The target is a thioesterase from Actinomycetes: MHPDARSSWFWIPHPRRAPKFRLVCFAHAGGAATHFSALSTALPPDTELWAAQLPGRFVRHREPPPTSLPELVAQMTDVLRSAADPEVPMALLGQSFGGLLAAEVARQLEPGLPVLALAVLSASPPHLLTSIPAITREEVPDLLLRTDGGAQEILDSAEFRDVVLNRVWTDLELLRQVPVVERPTLRCPVHAIAGTHDSEIGTAEMAQWQQYTESVFTMNELPAPHLIASAHAAELSDIVTELLRADLATCWNNHPVHQTEGR

The starting binder is a nanobody, numbered sequentially along its chain: QVQLVESGGGLVQAGGSLRLSCAASGSISGAHSVGWYRQAPGKQRELVAAIYRRGIISYADSVKGRFTLSRDNAKNTVYLQMNSLKPEDTAVYYCNVNIRRNYWGQGTQVTVSS

Folding the sequences together gives this model.
Amino acid sequence: MHPDARSSWFWIPHPRRAPKFRLVCFAHAGGAATHFSALSTALPPDTELWAAQLPGRFVRHREPPPTSLPELVAQMTDVLRSAADPEVPMALLGQSFGGLLAAEVARQLEPGLPVLALAVLSASPPHLLTSIPAITREEVPDLLLRTDGGAQEILDSAEFRDVVLNRVWTDLELLRQVPVVERPTLRCPVHAIAGTHDSEIGTAEMAQWQQYTESVFTMNELPAPHLIASAHAAELSDIVTELLRADLATCWNNHPVHQTEGR
Amino acid sequence: QVQLVESGGGLVQAGGSLRLSCAASGSISGAHSVGWYRQAPGKQRELVAAIYRRGIISYADSVKGRFTLSRDNAKNTVYLQMNSLKPEDTAVYYCNVNIRRNYWGQGTQVTVSS
Repeated sequence: MHPDARSSWFWIPHPRRAPKFRLVCFAHAGGAATHFSALSTALPPDTELWAAQLPGRFVRHREPPPTSLPELVAQMTDVLRSAADPEVPMALLGQSFGGLLAAEVARQLEPGLPVLALAVLSASPPHLLTSIPAITREEVPDLLLRTDGGAQEILDSAEFRDVVLNRVWTDLELLRQVPVVERPTLRCPVHAIAGTHDSEIGTAEMAQWQQYTESVFTMNELPAPHLIASAHAAELSDIVTELLRADLATCWNNHPVHQTEGR
Repeated sequence: QVQLVESGGGLVQAGGSLRLSCAASGSISGAHSVGWYRQAPGKQRELVAAIYRRGIISYADSVKGRFTLSRDNAKNTVYLQMNSLKPEDTAVYYCNVNIRRNYWGQGTQVTVSS
């Protein structure tokens, strides 16, 4: 019965008997937890992927959709805290909308639970979210066509078009609630990963995530479109695994040890 | 702790050049990134140029072709060569080095007169 709360909020495609890492993943706007299936398959056996499942969609369609970003973040944070294992460091990974959601979850976790790292894929840092207030509901189909290679098939389906558009719109409404002018810093490493074929956000914008951590920041590129996790799962697995192992060896094992005068 | 001291700022006429230097108090050869940010009055701090590991170099679109970032690991120094300066380049320029944590200098003023 206790696993029901965790299975409701997080899907675990490949449960591991003795993981060294837990990688908690947050999808792009309107995206399903299954978007991370390929990444989960590509990850080494020591890494267990947890994919977030938001209320009001897919297996949780009977629940009301979220309307408050702070409440959504608090709910996911509570589940992750209750599931925490001191022997299994937790890292967060978010793509696009999910990158901003993951950053908010990391910020709320840090006072009571160390976060190994935050990886952000194809996600504008909060201070660059200036275009979201201008996007209308009528513009959502064009946004999907620019960001999701499978969008045309969905938009051509009279059966699914409105459901998907409503889901994306819900996530855009949540995104508007991210504090745009604030630069709260994380204590964990932040890893930015850009797709060099992404027409919406480039390496220069992704690099500005550096201002959101007091710790290690890395900038990484893949020859990928906007949705990196499905298009380049193997390469993403390689980069993320390398970065998490380095973080474990250098930052995590020294936590909460402070070795500089200017911390 | 790494201390960063910027120099080379000042007043220059449009079309002119400046070279900014940033001396680090410790080795920068293992840094995840070295670079420069700038902040104009009333604006948010923005990336100007940075060198990251794996050969990634990033420049803001507004400075591409005019600014060149370089470093000298033996001297623990980061440079920004700024050519064809414009009034829009007027800002406080901050050196940034990420090595185990994120370090910032105190900033140097660059003022470009029309």

Every structure and outcome below is a computed prediction, not a measurement.

## Variant 1: Tyr52Trp, Arg100Trp

With Tyr52Trp and Arg100Trp in the binder, binding is expected to fall sharply from the baseline, the best design so far and here the starting sequence. Tyr52, in CDR2, rests against target Ala207, Phe217 and Met219, while Arg100, in CDR3, only grazes the target. The variant cannot be placed reliably, so crowding by tryptophan is only a guess.

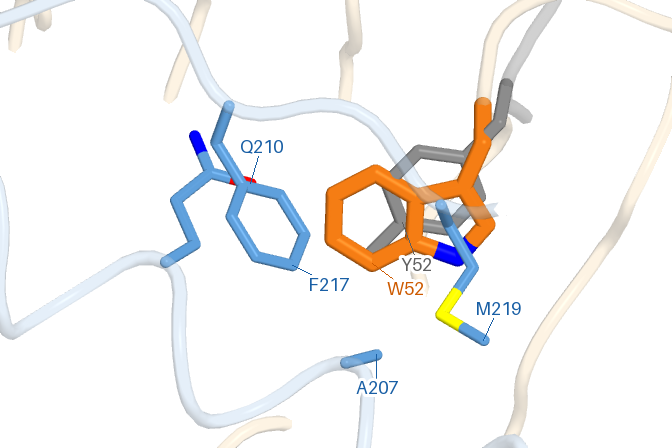
Tyr52Trp, with the old side chain gray, the new one orange, and target Ala207, Gln210, Phe217 and Met219 blue. In every panel, a dashed line is a polar contact in that particular model; the description keeps to bonds found in a majority of the models.

## Variant 2: Ser33Gly, Ile56Leu

Carrying Ser33Gly and Ile56Leu, the nanobody is predicted to bind more weakly than the baseline. In CDR1, glycine removes a hydrogen bond to target Gln210. In CDR2, Ile56 lies across target strand residues Met219, Asn220 and Glu221; leucine, branched differently, trades Asn220 for Thr203. The two effects are not separated here.

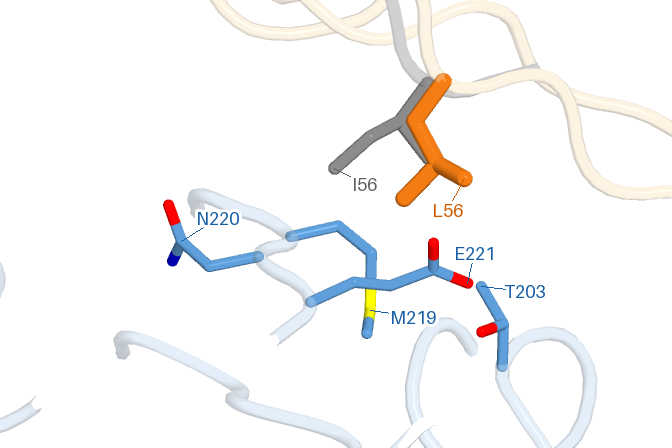
Ile56Leu beside target Thr203, Met219, Asn220 and Glu221.

## Variant 3: His32Asn, Ile56Leu, Ile99Asp

After His32Asn, Ile56Leu and Ile99Asp, the modelled nanobody binds more loosely. His32, in CDR1, sits against target Val216 and Thr218, whereas the smaller asparagine only brushes that strand. Position 99, in CDR3, has no lasting contact either way. Leu56 again misses target Asn220, making it a plausible suspect.

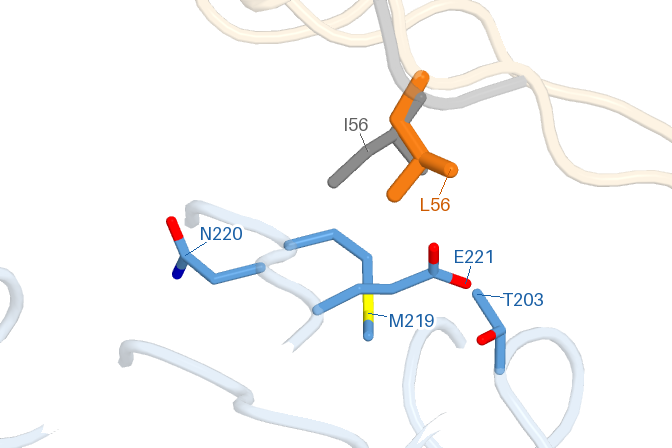
Ile56Leu with target Thr203 and Met219 to Glu221.

## Variant 4: His32Asn, Ser58Val, Ile99Asp

Relative to the baseline, His32Asn, Ser58Val and Ile99Asp are predicted to favor complex formation, and all three carry forward. In CDR2, Ser58 hardly reaches target helix residues Thr203 and Ala204, but valine settles against both. Asn32 and Asp99 touch the target only lightly. Elsewhere, binder Tyr52 gains a hydrogen bond to target Gln210, and binder Trp104 leaves target Gln211.

Compare variant 3: keeping Ile56 and adding Val58 turns a loss into a gain, probably through better nonpolar packing.

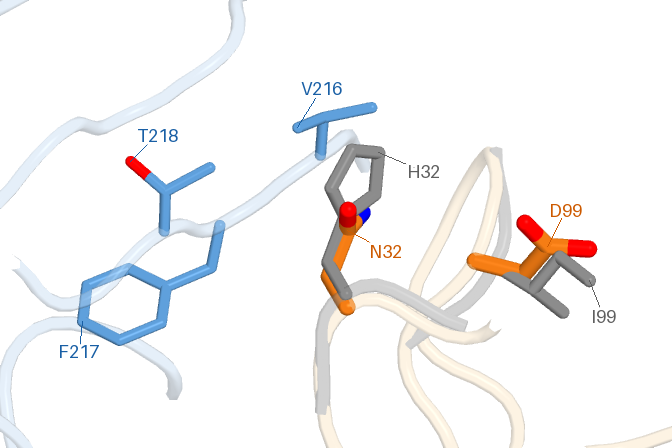
His32Asn and Ile99Asp with target Val216, Phe217 and Thr218.

## Variant 5: Tyr52His, Arg101Ala

Predicted affinity after Tyr52His and Arg101Ala stands below that of the new baseline. The nanobody docks differently, with His52 hydrogen-bonding to target Glu153 and meeting Ile154 and Phe160. In CDR3, Ala101 loses arginine's faint contacts with target Glu214 to Val216. A smaller, more polar ring may suit the original hydrophobic patch poorly.

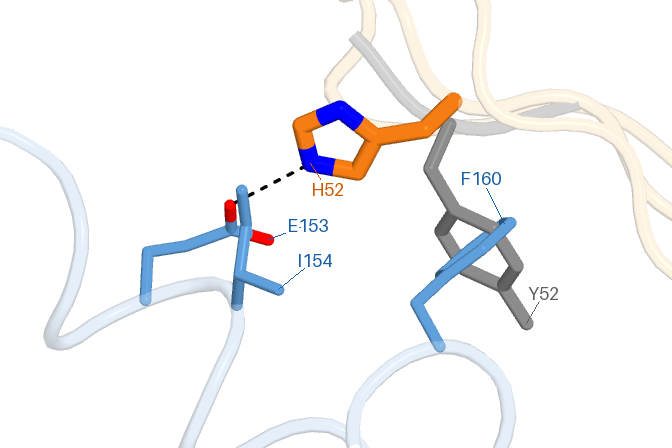
Tyr52His, with the old binder laid onto the new pose, near target Glu153, Ile154 and Phe160.

## Variant 6: Ser29Ala, Tyr52Phe

Once Ser29Ala and Tyr52Phe are made, binding is expected to increase, and both join the baseline. Position 29, in CDR1, makes no persistent contact before or after. Phe52 gives up the hydrogen bond to target Gln210 but still covers Ala207, Phe217 and Met219, while binder Asn102 gains contact with target Glu214. The ring thus seems to matter more than its hydroxyl, though neither mutation can claim the gain alone.

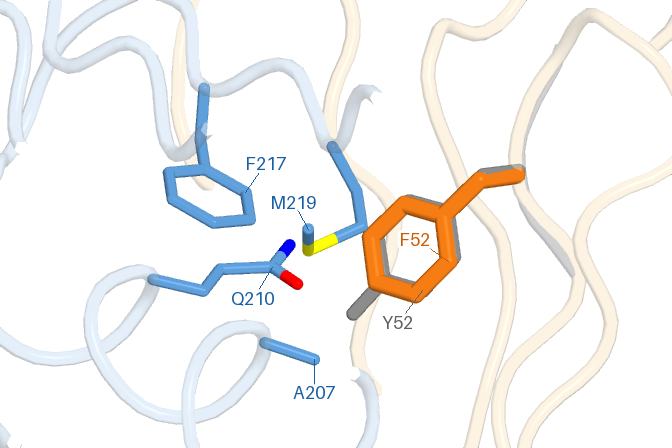
Tyr52Phe among target Ala207, Gln210, Phe217 and Met219.

## Variant 7: Ile56Val, Asp99Met

Carrying Ile56Val and Asp99Met, the design is a weaker predicted binder. Valine, one carbon smaller, reduces Ile56's packing along the strand to a glancing contact with target Glu221. Met99 skims target Val216 just as aspartate does, so position 56 is the likelier cause.

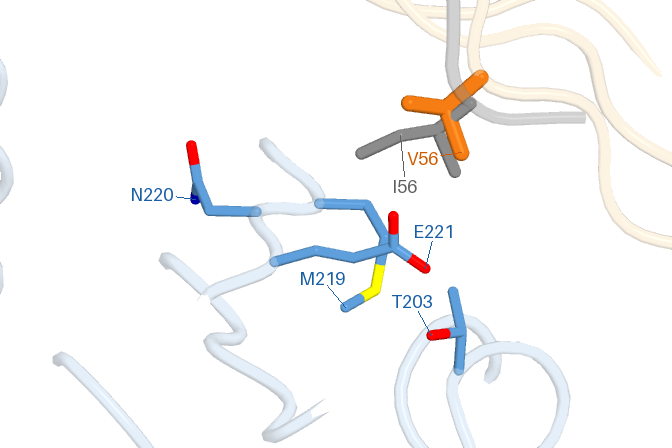
Ile56Val beside target Thr203, Met219, Asn220 and Glu221.

## Variant 8: Arg54Val, Ile56Thr, Arg100Tyr

After Arg54Val, Ile56Thr and Arg100Tyr, computed binding is far looser. In CDR2, Val54 meets target Met219 but cannot replace arginine's salt bridge to Glu242. Thr56 leaves the strand for target Thr203, and Tyr100 reaches target Thr250. The pose shifts, and binder Gln44, Leu47 and Asn102 lose contacts too, so the cost may be spread across the interface.

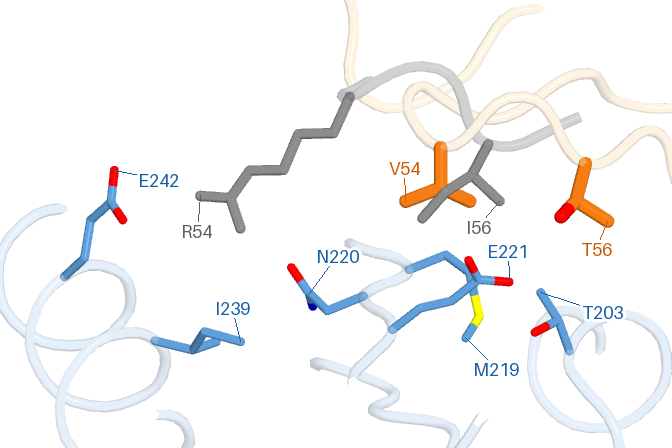
Ile56Thr and Arg54Val with target residues including Thr203, Met219 and Glu242.

## Variant 9: Asn32Gln, Ile56Met

In the model, Asn32Gln and Ile56Met disfavor complex formation. The longer Gln32 makes fuller contact with target Val216, but Met56 misses target Asn220, and binder Val58 loses target Thr203. These losses may outweigh the added contact.

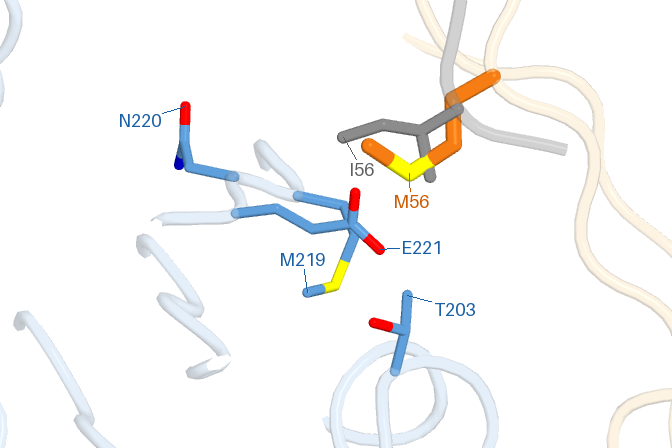
Ile56Met beside target Thr203, Met219, Asn220 and Glu221.

## Variant 10: Ser33Gly, Asn96Thr

Predicted affinity after Ser33Gly and Asn96Thr stands above the baseline, so both are kept. Gly33 drops serine's hydrogen bond to target Gln210, while Thr96, in CDR3, preserves asparagine's bond to it. Binder Asn102 now lies against Gln210 and loses its contacts with target Glu214.

Smaller side chains may fit better around this glutamine. Ser33Gly also appears in variant 2, a reminder that a losing pair need not condemn both members.

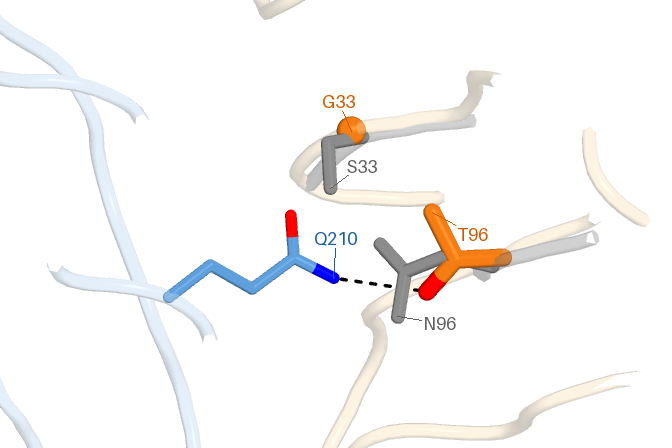
Asn96Thr and Ser33Gly around target Gln210.

## Variant 11: Phe52Val, Thr96Asp, Asn102Arg

With Phe52Val, Thr96Asp and Asn102Arg, binding is expected to drop steeply. Val52 retains only Ala207 of the target's hydrophobic patch, and Asp96 loses the hydrogen bond to target Gln210. In CDR3, Arg102 still bonds to the target backbone but no longer to Gln210's side chain. The pose shifts, plausibly because nonpolar and polar anchors weaken together.

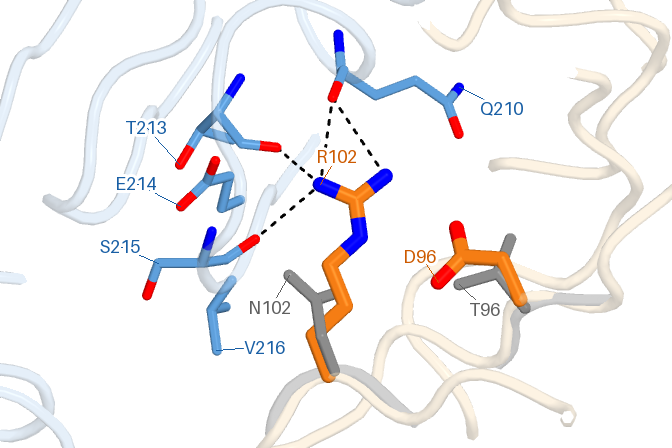
Asn102Arg and Thr96Asp, with the old binder laid onto the new pose, near target Gln210 and Thr213 to Val216.

## Variant 12: Arg54Ile, Tyr59Trp

Carrying Arg54Ile and Tyr59Trp, the nanobody is predicted to be a weaker binder. Ile54 exchanges the salt bridge to target Glu242 for marginal contact with Met219 and Asn220. Position 59, in CDR2, grazes target Ala204 with either ring, while binder Leu47 loses its hold on that alanine. The contacts do not single out a cause.

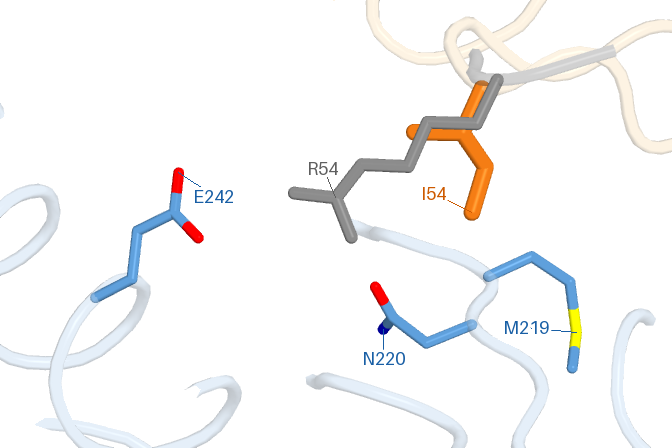
Arg54Ile near target Met219, Asn220 and Glu242.

## Variant 13: Phe52Met, Tyr59Phe, Asn98Leu

After Phe52Met, Tyr59Phe and Asn98Leu, modelled binding is much looser. Asn98, in CDR3, hydrogen-bonds to the backbone of target Ser215 and Phe217, which leucine's side chain cannot do. Losing both this amide and the Phe52 ring may explain why the nanobody relocates, placing Met52 and Leu98 by target Ile154, and Phe59 against target Phe58.

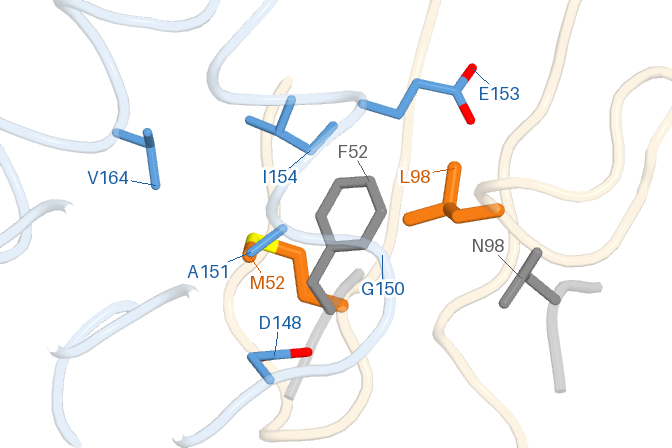
Phe52Met and Asn98Leu, with the old binder laid onto the new pose, near target Asp148, Gly150, Ala151 and Ile154.

## Variant 14: Ile56Asn, Thr96His

Relative to the baseline, Ile56Asn and Thr96His are predicted to strongly disfavor complex formation. Asn56 replaces broad packing with a hydrogen bond to target Met219's backbone. The bulkier His96 touches target Gln210 without bonding. In the shifted pose, binder Asn32 gains bonds to the target backbone, but framework Tyr37 and Gln44 lose contacts. New hydrogen bonds apparently cannot make up for the disturbed fit.

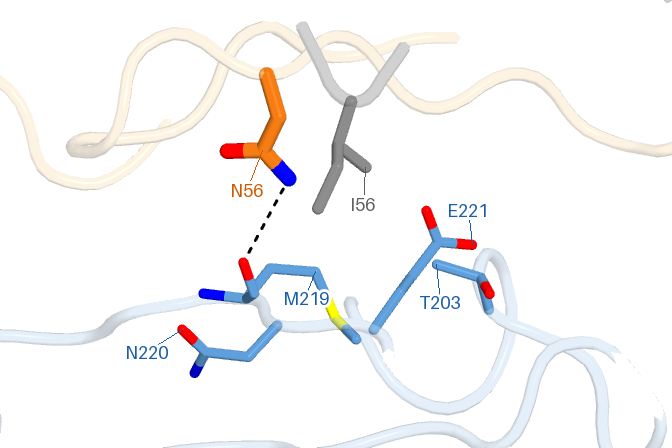
Ile56Asn beside target Thr203, Met219, Asn220 and Glu221.

## Variant 15: Asn32His, Arg54Gly

Computed affinity after Asn32His and Arg54Gly stands about level with the baseline, which is retained. His32 restores packing against target Val216 and Thr218, while Gly54 forfeits the salt bridge to target Glu242. Either the effects cancel or neither matters much.

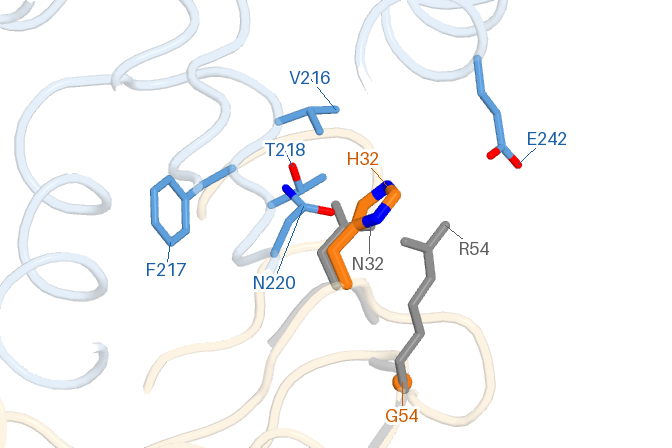
Asn32His and Arg54Gly with target Val216 to Thr218, Asn220 and Glu242.

## Variant 16: Ile56Met, Tyr59Trp

With Ile56Met and Tyr59Trp, binding is expected to stay roughly level, and neither is adopted. Unlike in variant 9, Met56 spans target Met219, Asn220 and Glu221, so flexible methionine seems able to replace isoleucine in some settings. Trp59 still only brushes target Ala204, and its apparent harmlessness points toward Arg54Ile as the trouble in variant 12.

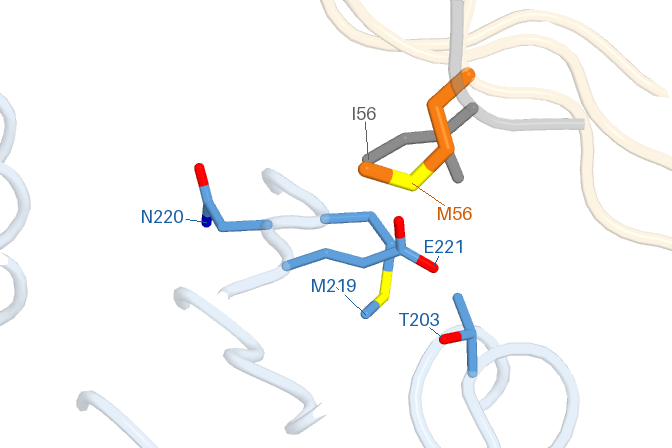
Ile56Met with target Thr203 and Met219 to Glu221.

## Variant 17: Ile56Glu, Asn102Thr

Carrying Ile56Glu and Asn102Thr, the design is a far weaker predicted binder. Glu56 replaces nonpolar packing with a negative charge beside target Glu221. Thr102 bonds to target Ser215's backbone, abandoning asparagine's network with Gln210 and Thr213. Repulsion and lost bonds probably both contribute, despite a new bond from binder Arg100 to target Thr250's backbone.

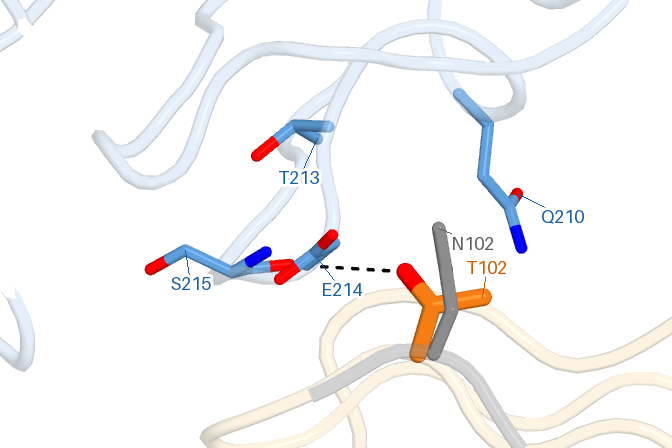
Asn102Thr near target Gln210, Thr213, Glu214 and Ser215.

## What this target wants

The best design is variant 10, predicted to bind far better than the start, with a confidently modelled interface. It carries Ser29Ala, His32Asn, Ser33Gly, Tyr52Phe, Ser58Val, Asn96Thr and Ile99Asp.

Its sequence is: QVQLVESGGGLVQAGGSLRLSCAASGSIAGANGVGWYRQAPGKQRELVAAIFRRGIIVYADSVKGRFTLSRDNAKNTVYLQMNSLKPEDTAVYYCTVNDRRNYWGQGTQVTVSS

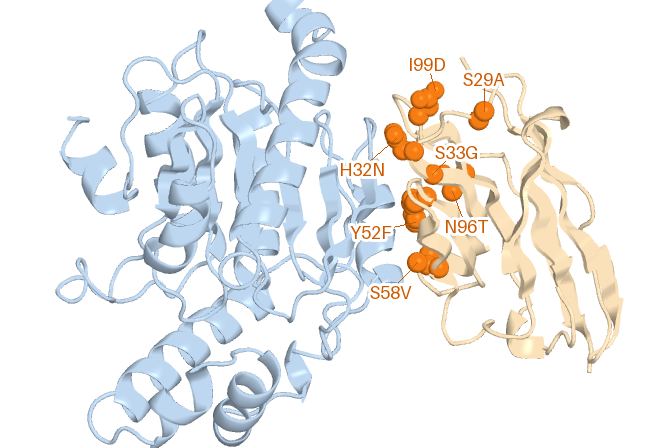
The final complex, with the target pale blue, the binder pale orange, and side chains that differ from the start as orange spheres.

The predictions favor a nonpolar CDR2 face: Phe52 on target Ala207, Phe217 and Met219, Ile56 along target Met219 to Glu221, and Val58 on target Thr203 and Ala204. In CDR3 they favor compact, neutral hydrogen-bonding side chains, with Thr96 and Asn102 engaging target Gln210, and Asn98 and Asn102 holding the target backbone. Framework Tyr37, Gln44, Arg45 and Leu47 extend the interface. Binder Arg54 pairs with target Glu242, although that bridge appears dispensable in one combination.

Because mutations come in groups, the warnings are inferences. The predictions argue against tryptophan, histidine or nonaromatic residues at binder position 52, and against leucine, valine, polar or acidic residues at 56. They also discourage charge or bulk at 96, and replacing either asparagine at 98 or 102.